# Tuning a minibinder against MraZ

A lone histidine sits on a strand of the MraZ binding site, in a neighborhood crowded with acidic and basic side chains. MraZ, a bacterial transcriptional regulator, was the target of a helical minibinder of 93 residues. Every structure and outcome here was computed, and none was measured in an assay.

Target sequence: MGRRGNQRVFSGRYDHAIDEKGRVSIPVRFREELQREGLDRLYITNAFHDRNRCLELYPPAEWSNLIDKIRQKARFDPKLEMFELFYIGGAHEVQVDRQGRILVPPRLREFAKLGREVTFSARSDHFQLWDKEQLEQVLKAAEAKMLEDPEFFQKLGL

Starting binder: MKEEIKQARLDYLRDLAEDAVEDGYPAERVAKDFFLYLKFFASEAGLSPEEVEEAKREMVEKFKEMLREVGLDVEEIMEALKKAVEKEEEKNQ

Predicted complex (target, then binder):
Amino acid sequence: MGRRGNQRVFSGRYDHAIDEKGRVSIPVRFREELQREGLDRLYITNAFHDRNRCLELYPPAEWSNLIDKIRQKARFDPKLEMFELFYIGGAHEVQVDRQGRILVPPRLREFAKLGREVTFSARSDHFQLWDKEQLEQVLKAAEAKMLEDPEFFQKLGL
Amino acid sequence: MKEEIKQARLDYLRDLAEDAVEDGYPAERVAKDFFLYLKFFASEAGLSPEEVEEAKREMVEKFKEMLREVGLDVEEIMEALKKAVEKEEEKNQ
């Protein structure tokens, strides 16, 4: 019945290879989270992170939660309407096969400019898929920004 | 979970061998796909360095068997694999 504290928590970064057909293994740690609830599908969509392109993957419940939040805010906000066209309209449902792999749709592979080496990066209730070299550059830039601002973590209230 | 992970490795290797025949992959592509799999298969498994090396040796031997079964040139593919490994080591040094 009820799933107390139903927010699934993903953590970590994991490098993988994607084949030329677009098949890629879901990290074992992320699969363990999905398997606890018998989940065999994900929603995948295009995304930006600080002007960089990546993909985001959601379990069905978390996808539904996102849709509900957007629906509550969509009225009279042109930026949110653009986000819906891009993010929701760009989404695909993909199956996680028996071997723990998904097939990344070609348009999404092209959007994220995925090479043969990719990285899954956790975002607590969902996770991202990046070209490995691109994510390395993003992380270096983030480190530089954190080093430049001694109040960075204080401003976050963590 | 370990047995499922080991079976997934064998399933990957079989898929690669079958794809290579069905789609006519040149030896270099077969080797590149296998090299990338070997490079990343342990990133999440929690294996000791010794276990990783043992798993790699087992996968190489199993893959050679599968390549022979489907009629691919094992020697050509393994030579291409050695080149891919050497190229990666040069890039990292």
């Amino acid at each position: 019945m009820g799933r107390r504290g139903n927010q699934r928590v993903f953590s970590g970064r994991y490098d993988h290879a994607i084949d030329e057909k677009g098949r890629v293994s879901i990290p074992v740690r992320f699969r363990e989270e999905l398997q606890r609830e018998g989940l065999d599908r994900l929603y995948i969509t295009n995304a930006f992170h600080d002007r960089n392109r990546c993909l985001e993957l959601y379990p069905p419940a978390e996808w539904s939660n996102l849709i509900d939040k957007i629906r509550q805010k969509a009225r009279f906000d042109p930026k949110l309407e653009m986000f819906e066209l891009f993010y929701i309209g760009g989404a695909h449902e993909v199956q996680v096969d028996r071997q723990g792999r998904i097939l990344v749709p070609p348009r999404l592979r092209e959007f994220a400019k995925l090479g043969r080496e990719v990285t899954f990066s956790a975002r607590s209730d969902h996770f991202q898929l990046w070209d490995k070299e691109q994510l390395e550059q993003v992380l270096k830039a983030a480190e530089a920004k954190m080093l430049e601002d001694p109040e960075f973590f204080q401003k976050l209230g963590l | 979970m370990k047995e499922e992970i080991k079976q997934a490795r064998l399933d990957y290797l079989r898929d690669l061998a079958e794809d290579a025949v069905e789609d006519g992959y040149p030896a270099e592509r077969v080797a590149k796909d296998f090299f990338l799999y070997l490079k990343f298969f342990a990133s999440e498994a929690g294996l000791s360095p010794e276990e990783v090396e043992e798993a790699k040796r087992e996968m190489v031997e199993k893959f050679k068997e599968m390549l022979r079964e489907v009629g691919l040139d094992v020697e050509e593919i393994m030579e291409a694999l050695k080149k891919a490994v050497e190229k990666e080591e040069e890039k990292n040094q």

Each round made substitutions in the baseline, the best binder found up to that point, and compared the variant with it.

## Round 1: p.Asp19Glu/p.Arg29Asn

Binder Asp19, in helix 1, formed salt bridges with target Lys21 and Arg23 but lay near the target's own Asp19. Binder Arg29, in helix 2, paired with target Glu20.

With both substitutions made, the binder was predicted to bind about equally well, so the baseline stayed. Glu19 kept both bridges and escaped the like charge, while Asn29 hydrogen-bonded to target Glu20. Binder Tyr25 and Asp33 also gained contacts with that target loop. Gains and losses may have cancelled.

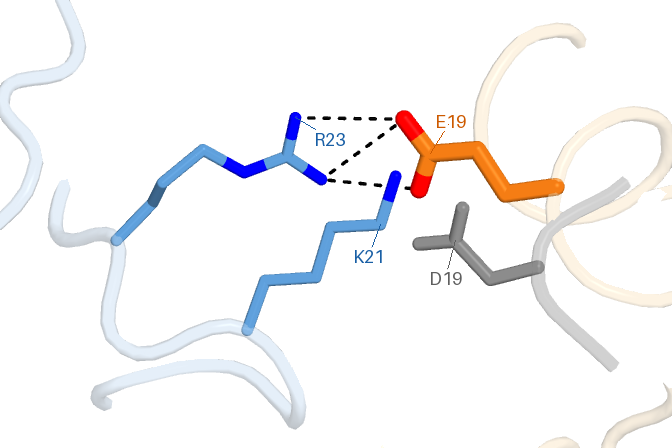
Close-up of p.Asp19Glu with target Lys21 and Arg23, showing the old side chain in gray, the new one in orange and target residues in blue. In every panel, a dashed line is a polar contact in that particular model; the text counts only contacts that most of the models share.

## Round 2: p.Tyr12Met

Binder Tyr12, in helix 1, only grazed target Gln99 and Arg101.

The computed result was essentially unaltered binding, and the substitution was set aside. Met12 brushed target Ser25 and Arg101. Binder Tyr37 gained contact with target Ala17, while binder Asp15 lost its hydrogen bond to target Gln99. One marginal side chain had apparently replaced another.

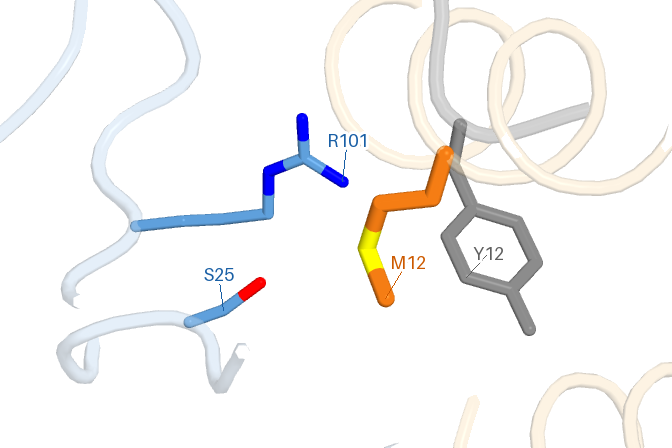
Close-up of p.Tyr12Met with target Ser25 and Arg101.

## Round 3: p.Glu44Met

Binder Glu44, in the loop after helix 2, lay against target Tyr14, Pro27 and Val28. It hydrogen-bonded to the histidine, target His16, and to the backbone of Val28.

According to the prediction, this substitution made the binder far worse at holding the target, and it was dropped. No reliable complex emerged. Methionine can offer nonpolar contact but cannot reproduce a carboxylate's hydrogen bonds, which probably anchored this loop.

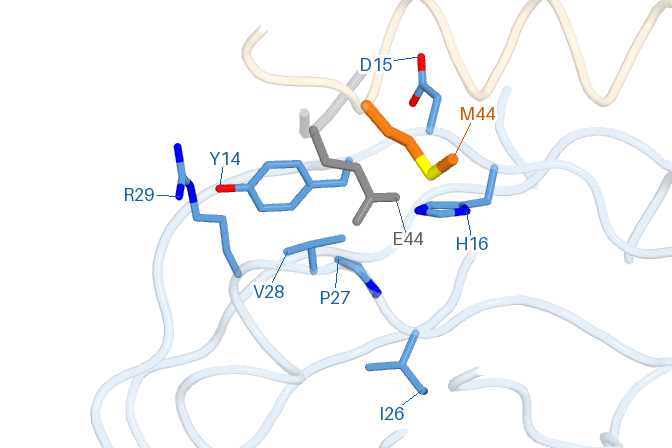
Close-up of p.Glu44Met, overlaid on the baseline pose, with target residues including His16, Pro27 and Val28.

## Round 4: p.Met1Leu/p.Asp33Asn/p.Lys39Ile

The binder's terminal Met1 rested on target Val28 and Glu32. In helix 2, binder Asp33 and Lys39 formed salt bridges with target Arg116 and Glu117, respectively, although Lys39 also sat near target Lys132.

Once these changes were made, the binder was expected to bind far worse, and the baseline stood. The variant could not be placed with confidence. Removing two salt bridges at once was a plausible cause, though no substitution was tested alone.

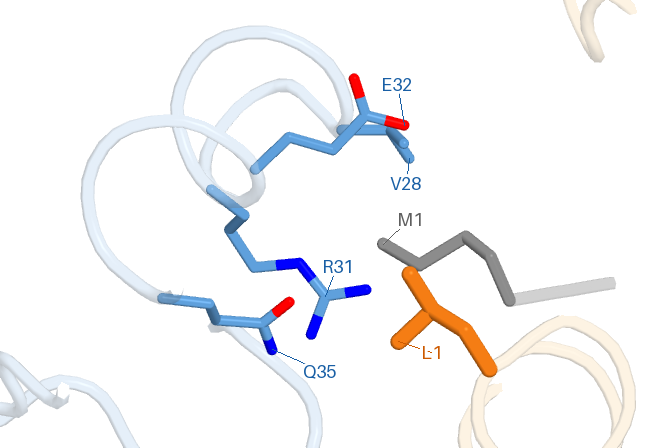
Close-up of p.Met1Leu, overlaid on the baseline pose, with target Val28, Arg31, Glu32 and Gln35.

## Round 5: p.Met1Pro/p.Leu36Ala/p.Glu44Trp

Binder Leu36, in helix 2, lay against target Arg116 and Glu117. Binder Met1 and Glu44 both touched target Val28, with Glu44 also bonded to target His16.

Computed binding was much weaker, with no dependable arrangement, and the trio was discarded. Losing the Glu44 carboxylate might have sufficed, as in round 3, which left the effects of Pro1 and the smaller Ala36 unknown.

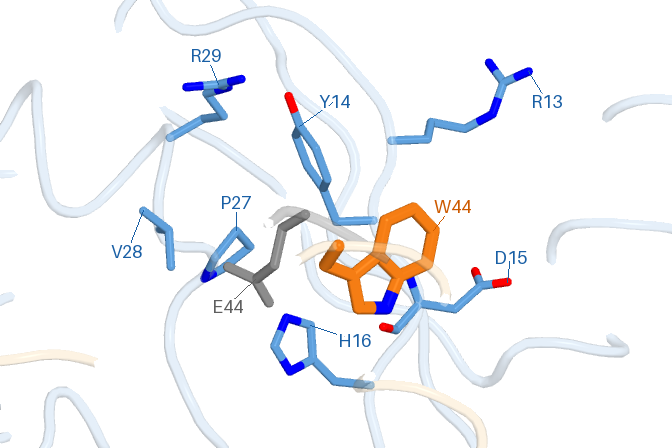
Close-up of p.Glu44Trp, overlaid on the baseline pose, with target residues including Tyr14, His16 and Val28.

## Round 6: p.Glu4Gln/p.Tyr25Glu/p.Leu36Phe/p.Phe40Ala

Binder Glu4, in helix 1, and Tyr25, in a loop, made glancing contact with target Gln35 and Lys21, respectively. Beside binder Leu36, the ring of Phe40 covered target Asp15, His16, Ala17 and Glu117.

The prediction made this variant far worse at holding the target, and it was not kept. Its position was uncertain. Alanine probably left a gap where the ring had been, and a bulkier residue 36 may have fitted poorly, but the four effects could not be separated.

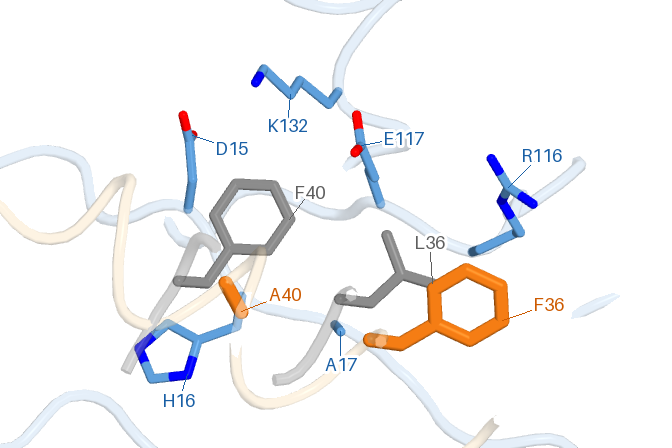
Close-up of p.Leu36Phe/p.Phe40Ala with target Asp15, His16, Ala17, Arg116, Glu117 and Lys132.

## Round 7: p.Lys39Tyr/p.Glu44Met

Binder Lys39 paired with target Glu117, while binder Glu44 bonded to target His16 and the Val28 backbone.

With this pair in place, the binder was predicted to bind far worse, so the baseline remained. No trustworthy complex was found. Met44 had done the same alone, so the round showed only that Tyr39 did not rescue it.

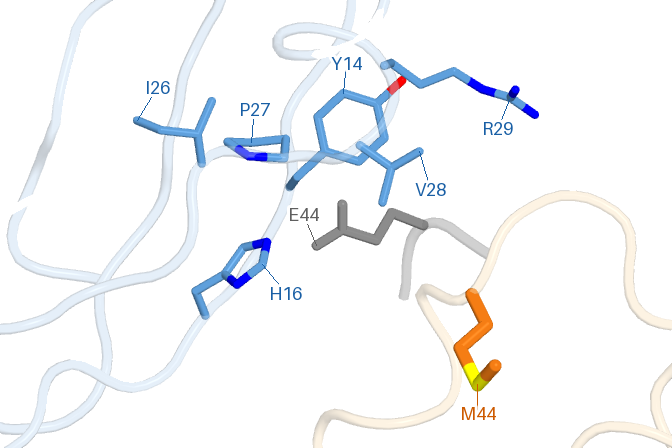
Close-up of p.Glu44Met, overlaid on the baseline pose, with target residues including His16, Pro27 and Val28.

## Round 8: p.Arg29Ser

Binder Arg29 lay against target Glu20 and formed a salt bridge with it.

The computation gave tighter binding, and this variant became the baseline. Ser29 hardly reached target Glu20, but binder Tyr25 now leaned on it. Binder Asp33 gained contact with target Asp19 and a hydrogen bond to the Glu20 backbone.

A small side chain may have let the target loop settle closer, outweighing the lost bridge. However, the same contacts appeared in round 1 without a net gain, so they were not the whole explanation.

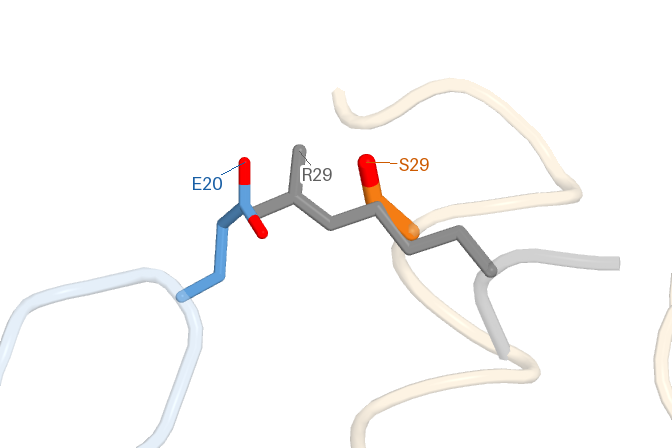
Close-up of p.Arg29Ser with target Glu20.

## Round 9: p.Asp23Glu/p.Asp33Met

Binder Asp23, in helix 1, paired with target Lys21. Binder Asp33 touched target Asp19 and Glu20, bonded to the Glu20 backbone and bridged to target Arg116.

According to the prediction, the pair made the binder much worse at holding the target, and it was abandoned. No convincing complex formed in the model. Glu23 preserved its charge, whereas Met33 removed a carboxylate with two partners, making it the likelier culprit.

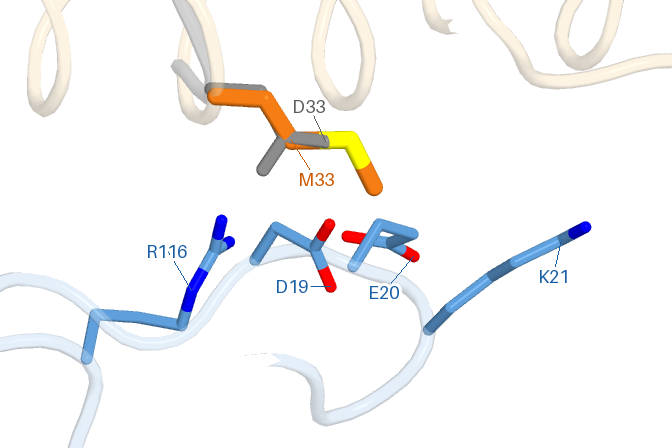
Close-up of p.Asp33Met, overlaid on the baseline pose, with target Asp19, Glu20, Lys21 and Arg116.

## Round 10: p.Phe40Tyr/p.Phe41Asp

Binder Phe40 covered target Asp15, His16, Ala17 and Glu117. Its helix 2 neighbor, Phe41, had no lasting contact with the target.

With both replaced, the binder was expected to bind better, and the variant became the baseline. Tyr40 kept the ring's contacts and added hydrogen bonds to target Glu117 and Lys132, while Asp41 bonded to target His16 and Ser25. In helix 1, binder Ala8 met target Gln99 and Tyr12 bonded to target Asp19, though binder Asp15 lost its bond to Gln99.

Both new side chains seemed to suit this polar surface, and neither could be credited alone.

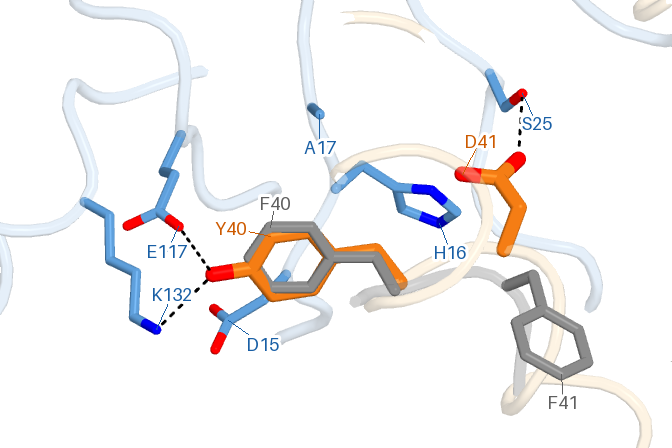
Close-up of p.Phe40Tyr/p.Phe41Asp with target Asp15, His16, Ala17, Ser25, Glu117 and Lys132.

## Round 11: p.Ala8Lys/p.Asp11Glu/p.Asp19Leu

In helix 1, binder Ala8 and Asp11 touched target Gln99, and binder Asp19 bridged to target Lys21 and Arg23.

Computed binding was far weaker, with no credible placement, and the set was rejected. Unlike the glutamate of round 1, Leu19 could not keep the bridges. Lys8 also brought positive charge toward an arginine-rich surface, so either might have contributed.

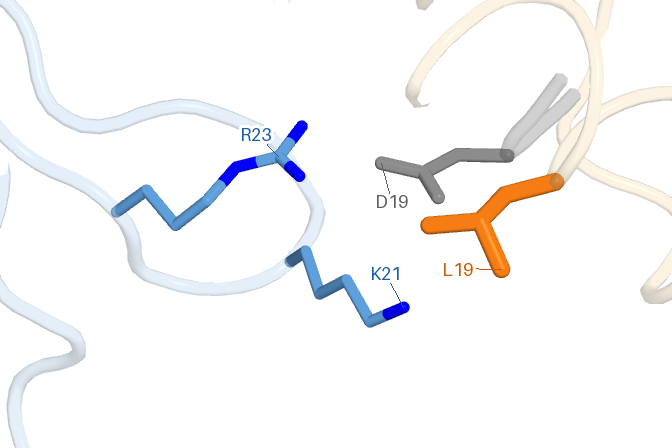
Close-up of p.Asp19Leu, overlaid on the baseline pose, with target Lys21 and Arg23.

## Round 12: p.Arg57Lys

Binder Arg57, in helix 3, made no consistent contact with the target.

The prediction left the binder no better or worse at holding the target, and the baseline was retained. Lys57 also stayed clear of the interface, where keeping the same charge presumably changed little.

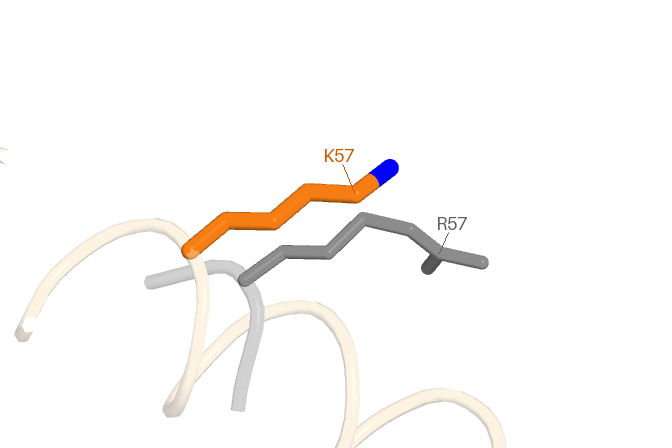
Close-up of p.Arg57Lys, with no target residue near enough to draw.

## Round 13: p.Ala8Glu/p.Tyr12Met/p.Ala42Val

Binder Ala8 touched target Gln99, while binder Tyr12 bonded to target Asp19 and rested on Arg101. Binder Ala42, in helix 2, had no regular target partner.

With all three changes made, the binder was predicted to bind better, and they were carried forward. Glu8 kept the Gln99 contact and added a salt bridge to target Arg31. Met12 lay against target Gln99 and Arg101, Val42 stayed off the interface, and binder Asp33 lost its packing against target Glu20.

The new bridge was an attractive explanation, since Met12 had been neutral in round 2, but that test used an earlier baseline.

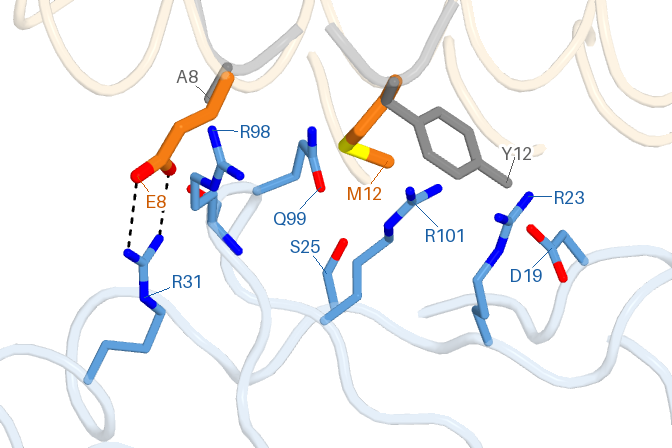
Close-up of p.Ala8Glu/p.Tyr12Met with target residues including Arg31, Gln99 and Arg101.

## Round 14: p.Phe34Leu/p.Glu44Asn

Binder Phe34, in helix 2, had no persistent target contact. Binder Glu44 still engaged target His16, Pro27 and Val28.

The computed outcome was weaker binding, so the pair was left behind. Leu34 stayed off the interface. Asn44 bonded to the backbone of target Asp15 instead of the former partners, and binder Tyr40 lost its bond to target Lys132. The shorter, neutral amide probably could not stand in for glutamate.

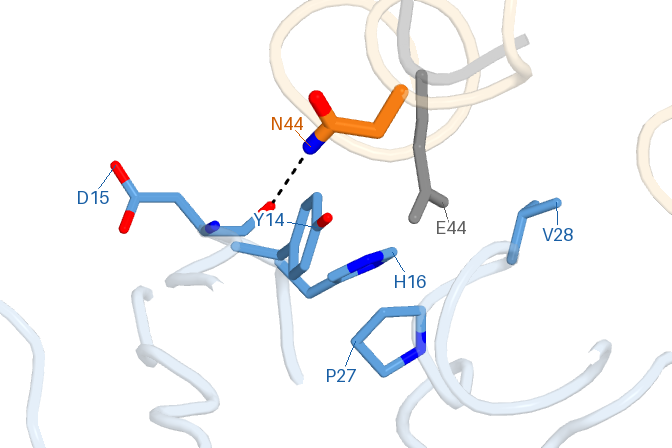
Close-up of p.Glu44Asn with target Tyr14, Asp15, His16, Pro27 and Val28.

## Round 15: p.Glu3Asp/p.Met12Trp/p.Tyr40Ser

Binder Glu3, in helix 1, had no stable target contact, and binder Met12 rested on target Gln99 and Arg101. Binder Tyr40 covered target residues 15 to 17 and bonded to Glu117 and Lys132.

According to the prediction, these substitutions made the binder far worse at holding the target, and none was kept. Asp3 stayed off the interface, Trp12 only skimmed its partners, and Ser40 touched just target His16. Among other shifts, binder Asp41 lost its bond to target Ser25. As in round 6, losing the ring at position 40 was a likely but unisolated cause.

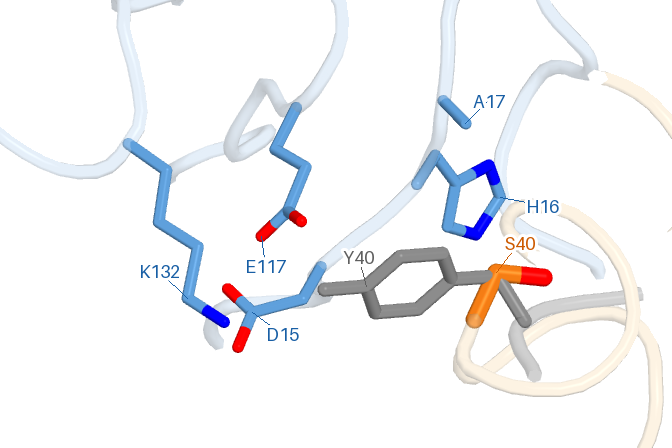
Close-up of p.Tyr40Ser with target Asp15, His16, Ala17, Glu117 and Lys132.

## Round 16: p.Glu53Lys

Binder Glu53, in helix 3, did not engage the target steadily.

With its charge reversed, the binder was expected to bind about equally well, and the baseline stayed. Lys53 found no partner either, consistent with a position outside the interface.

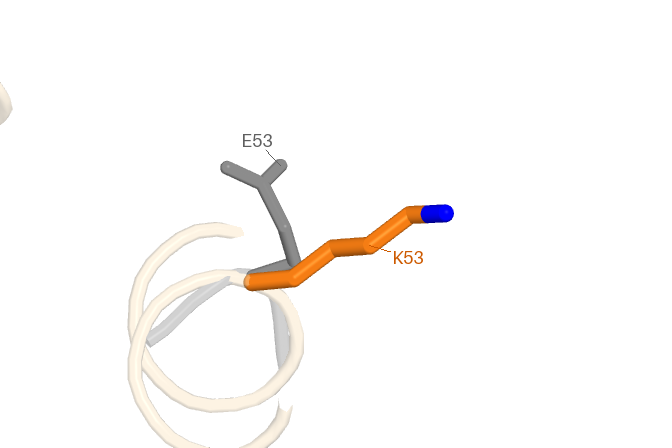
Close-up of p.Glu53Lys, with no target residue near enough to draw.

## Round 17: p.Phe34Leu/p.Glu53Lys/p.Lys56Arg/p.Glu76Lys

Binder Phe34 in helix 2, Glu53 and Lys56 in helix 3, and Glu76 in helix 4 all lacked sustained target contacts.

Computed binding was tighter, and all four substitutions were adopted. None of the new side chains engaged the target, and only the packing of binder Asp33 against target Glu20 returned. The contacts did not explain the gain. The presence of Leu34 here did strengthen the suspicion that Asn44 caused the loss in round 14.

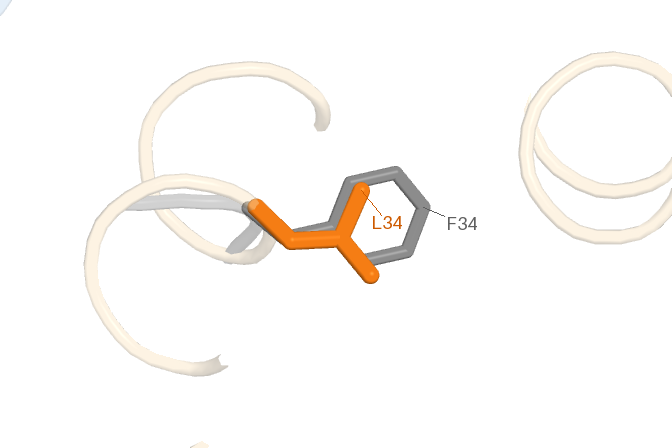
Close-up of p.Phe34Leu, with no target residue near enough to draw.

## The resulting binder

The round 17 variant was the best overall, combining the substitutions from rounds 8, 10, 13 and 17. It was predicted to bind far better than the starting design, with a confidently modelled interface.

Final binder: MKEEIKQERLDMLRDLAEDAVEDGYPAESVAKDLFLYLKYDVSEAGLSPEEVKEARREMVEKFKEMLREVGLDVEKIMEALKKAVEKEEEKNQ

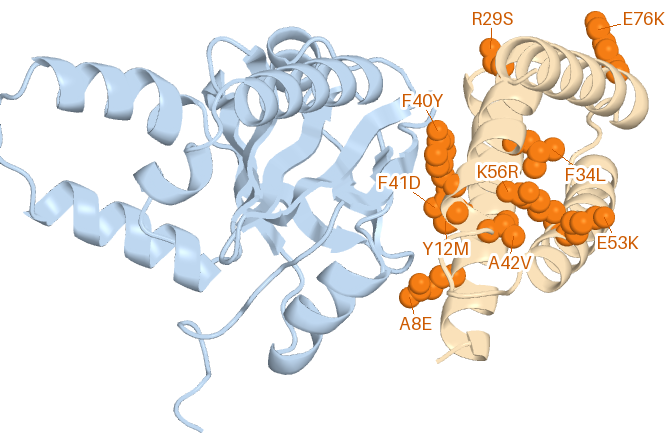
The whole final complex, with the target in pale blue, the binder in pale orange and side chains that differ from the start as orange spheres.

## What the predictions favored

The predictions favored a binder that met MraZ with well-placed carboxylates around an aromatic ring. The clearest case was binder Glu44, bonded to target His16 and the Val28 backbone. In helix 2, the best design used Tyr40 to cover the target's histidine strand and reach Glu117 and Lys132, with Asp41 bonded to target Ser25. Binder Leu36 supplied packing, Lys39 paired with target Glu117, and Asp33 held target Arg116 and the Glu20 backbone. At binder position 29, a small serine was preferred to arginine.

Along helix 1, the favored pattern was acidic: binder Glu8 faced target Arg31, Asp15 faced Arg101, and Asp19 and Asp23 faced the basic patch around Lys21. Binder Met12 added packing against target Gln99 and Arg101.

The changes to avoid were removing the carboxylate at binder position 44 and, on evidence from combined substitutions only, neutralizing position 19 or 33 or shrinking the ring at position 40.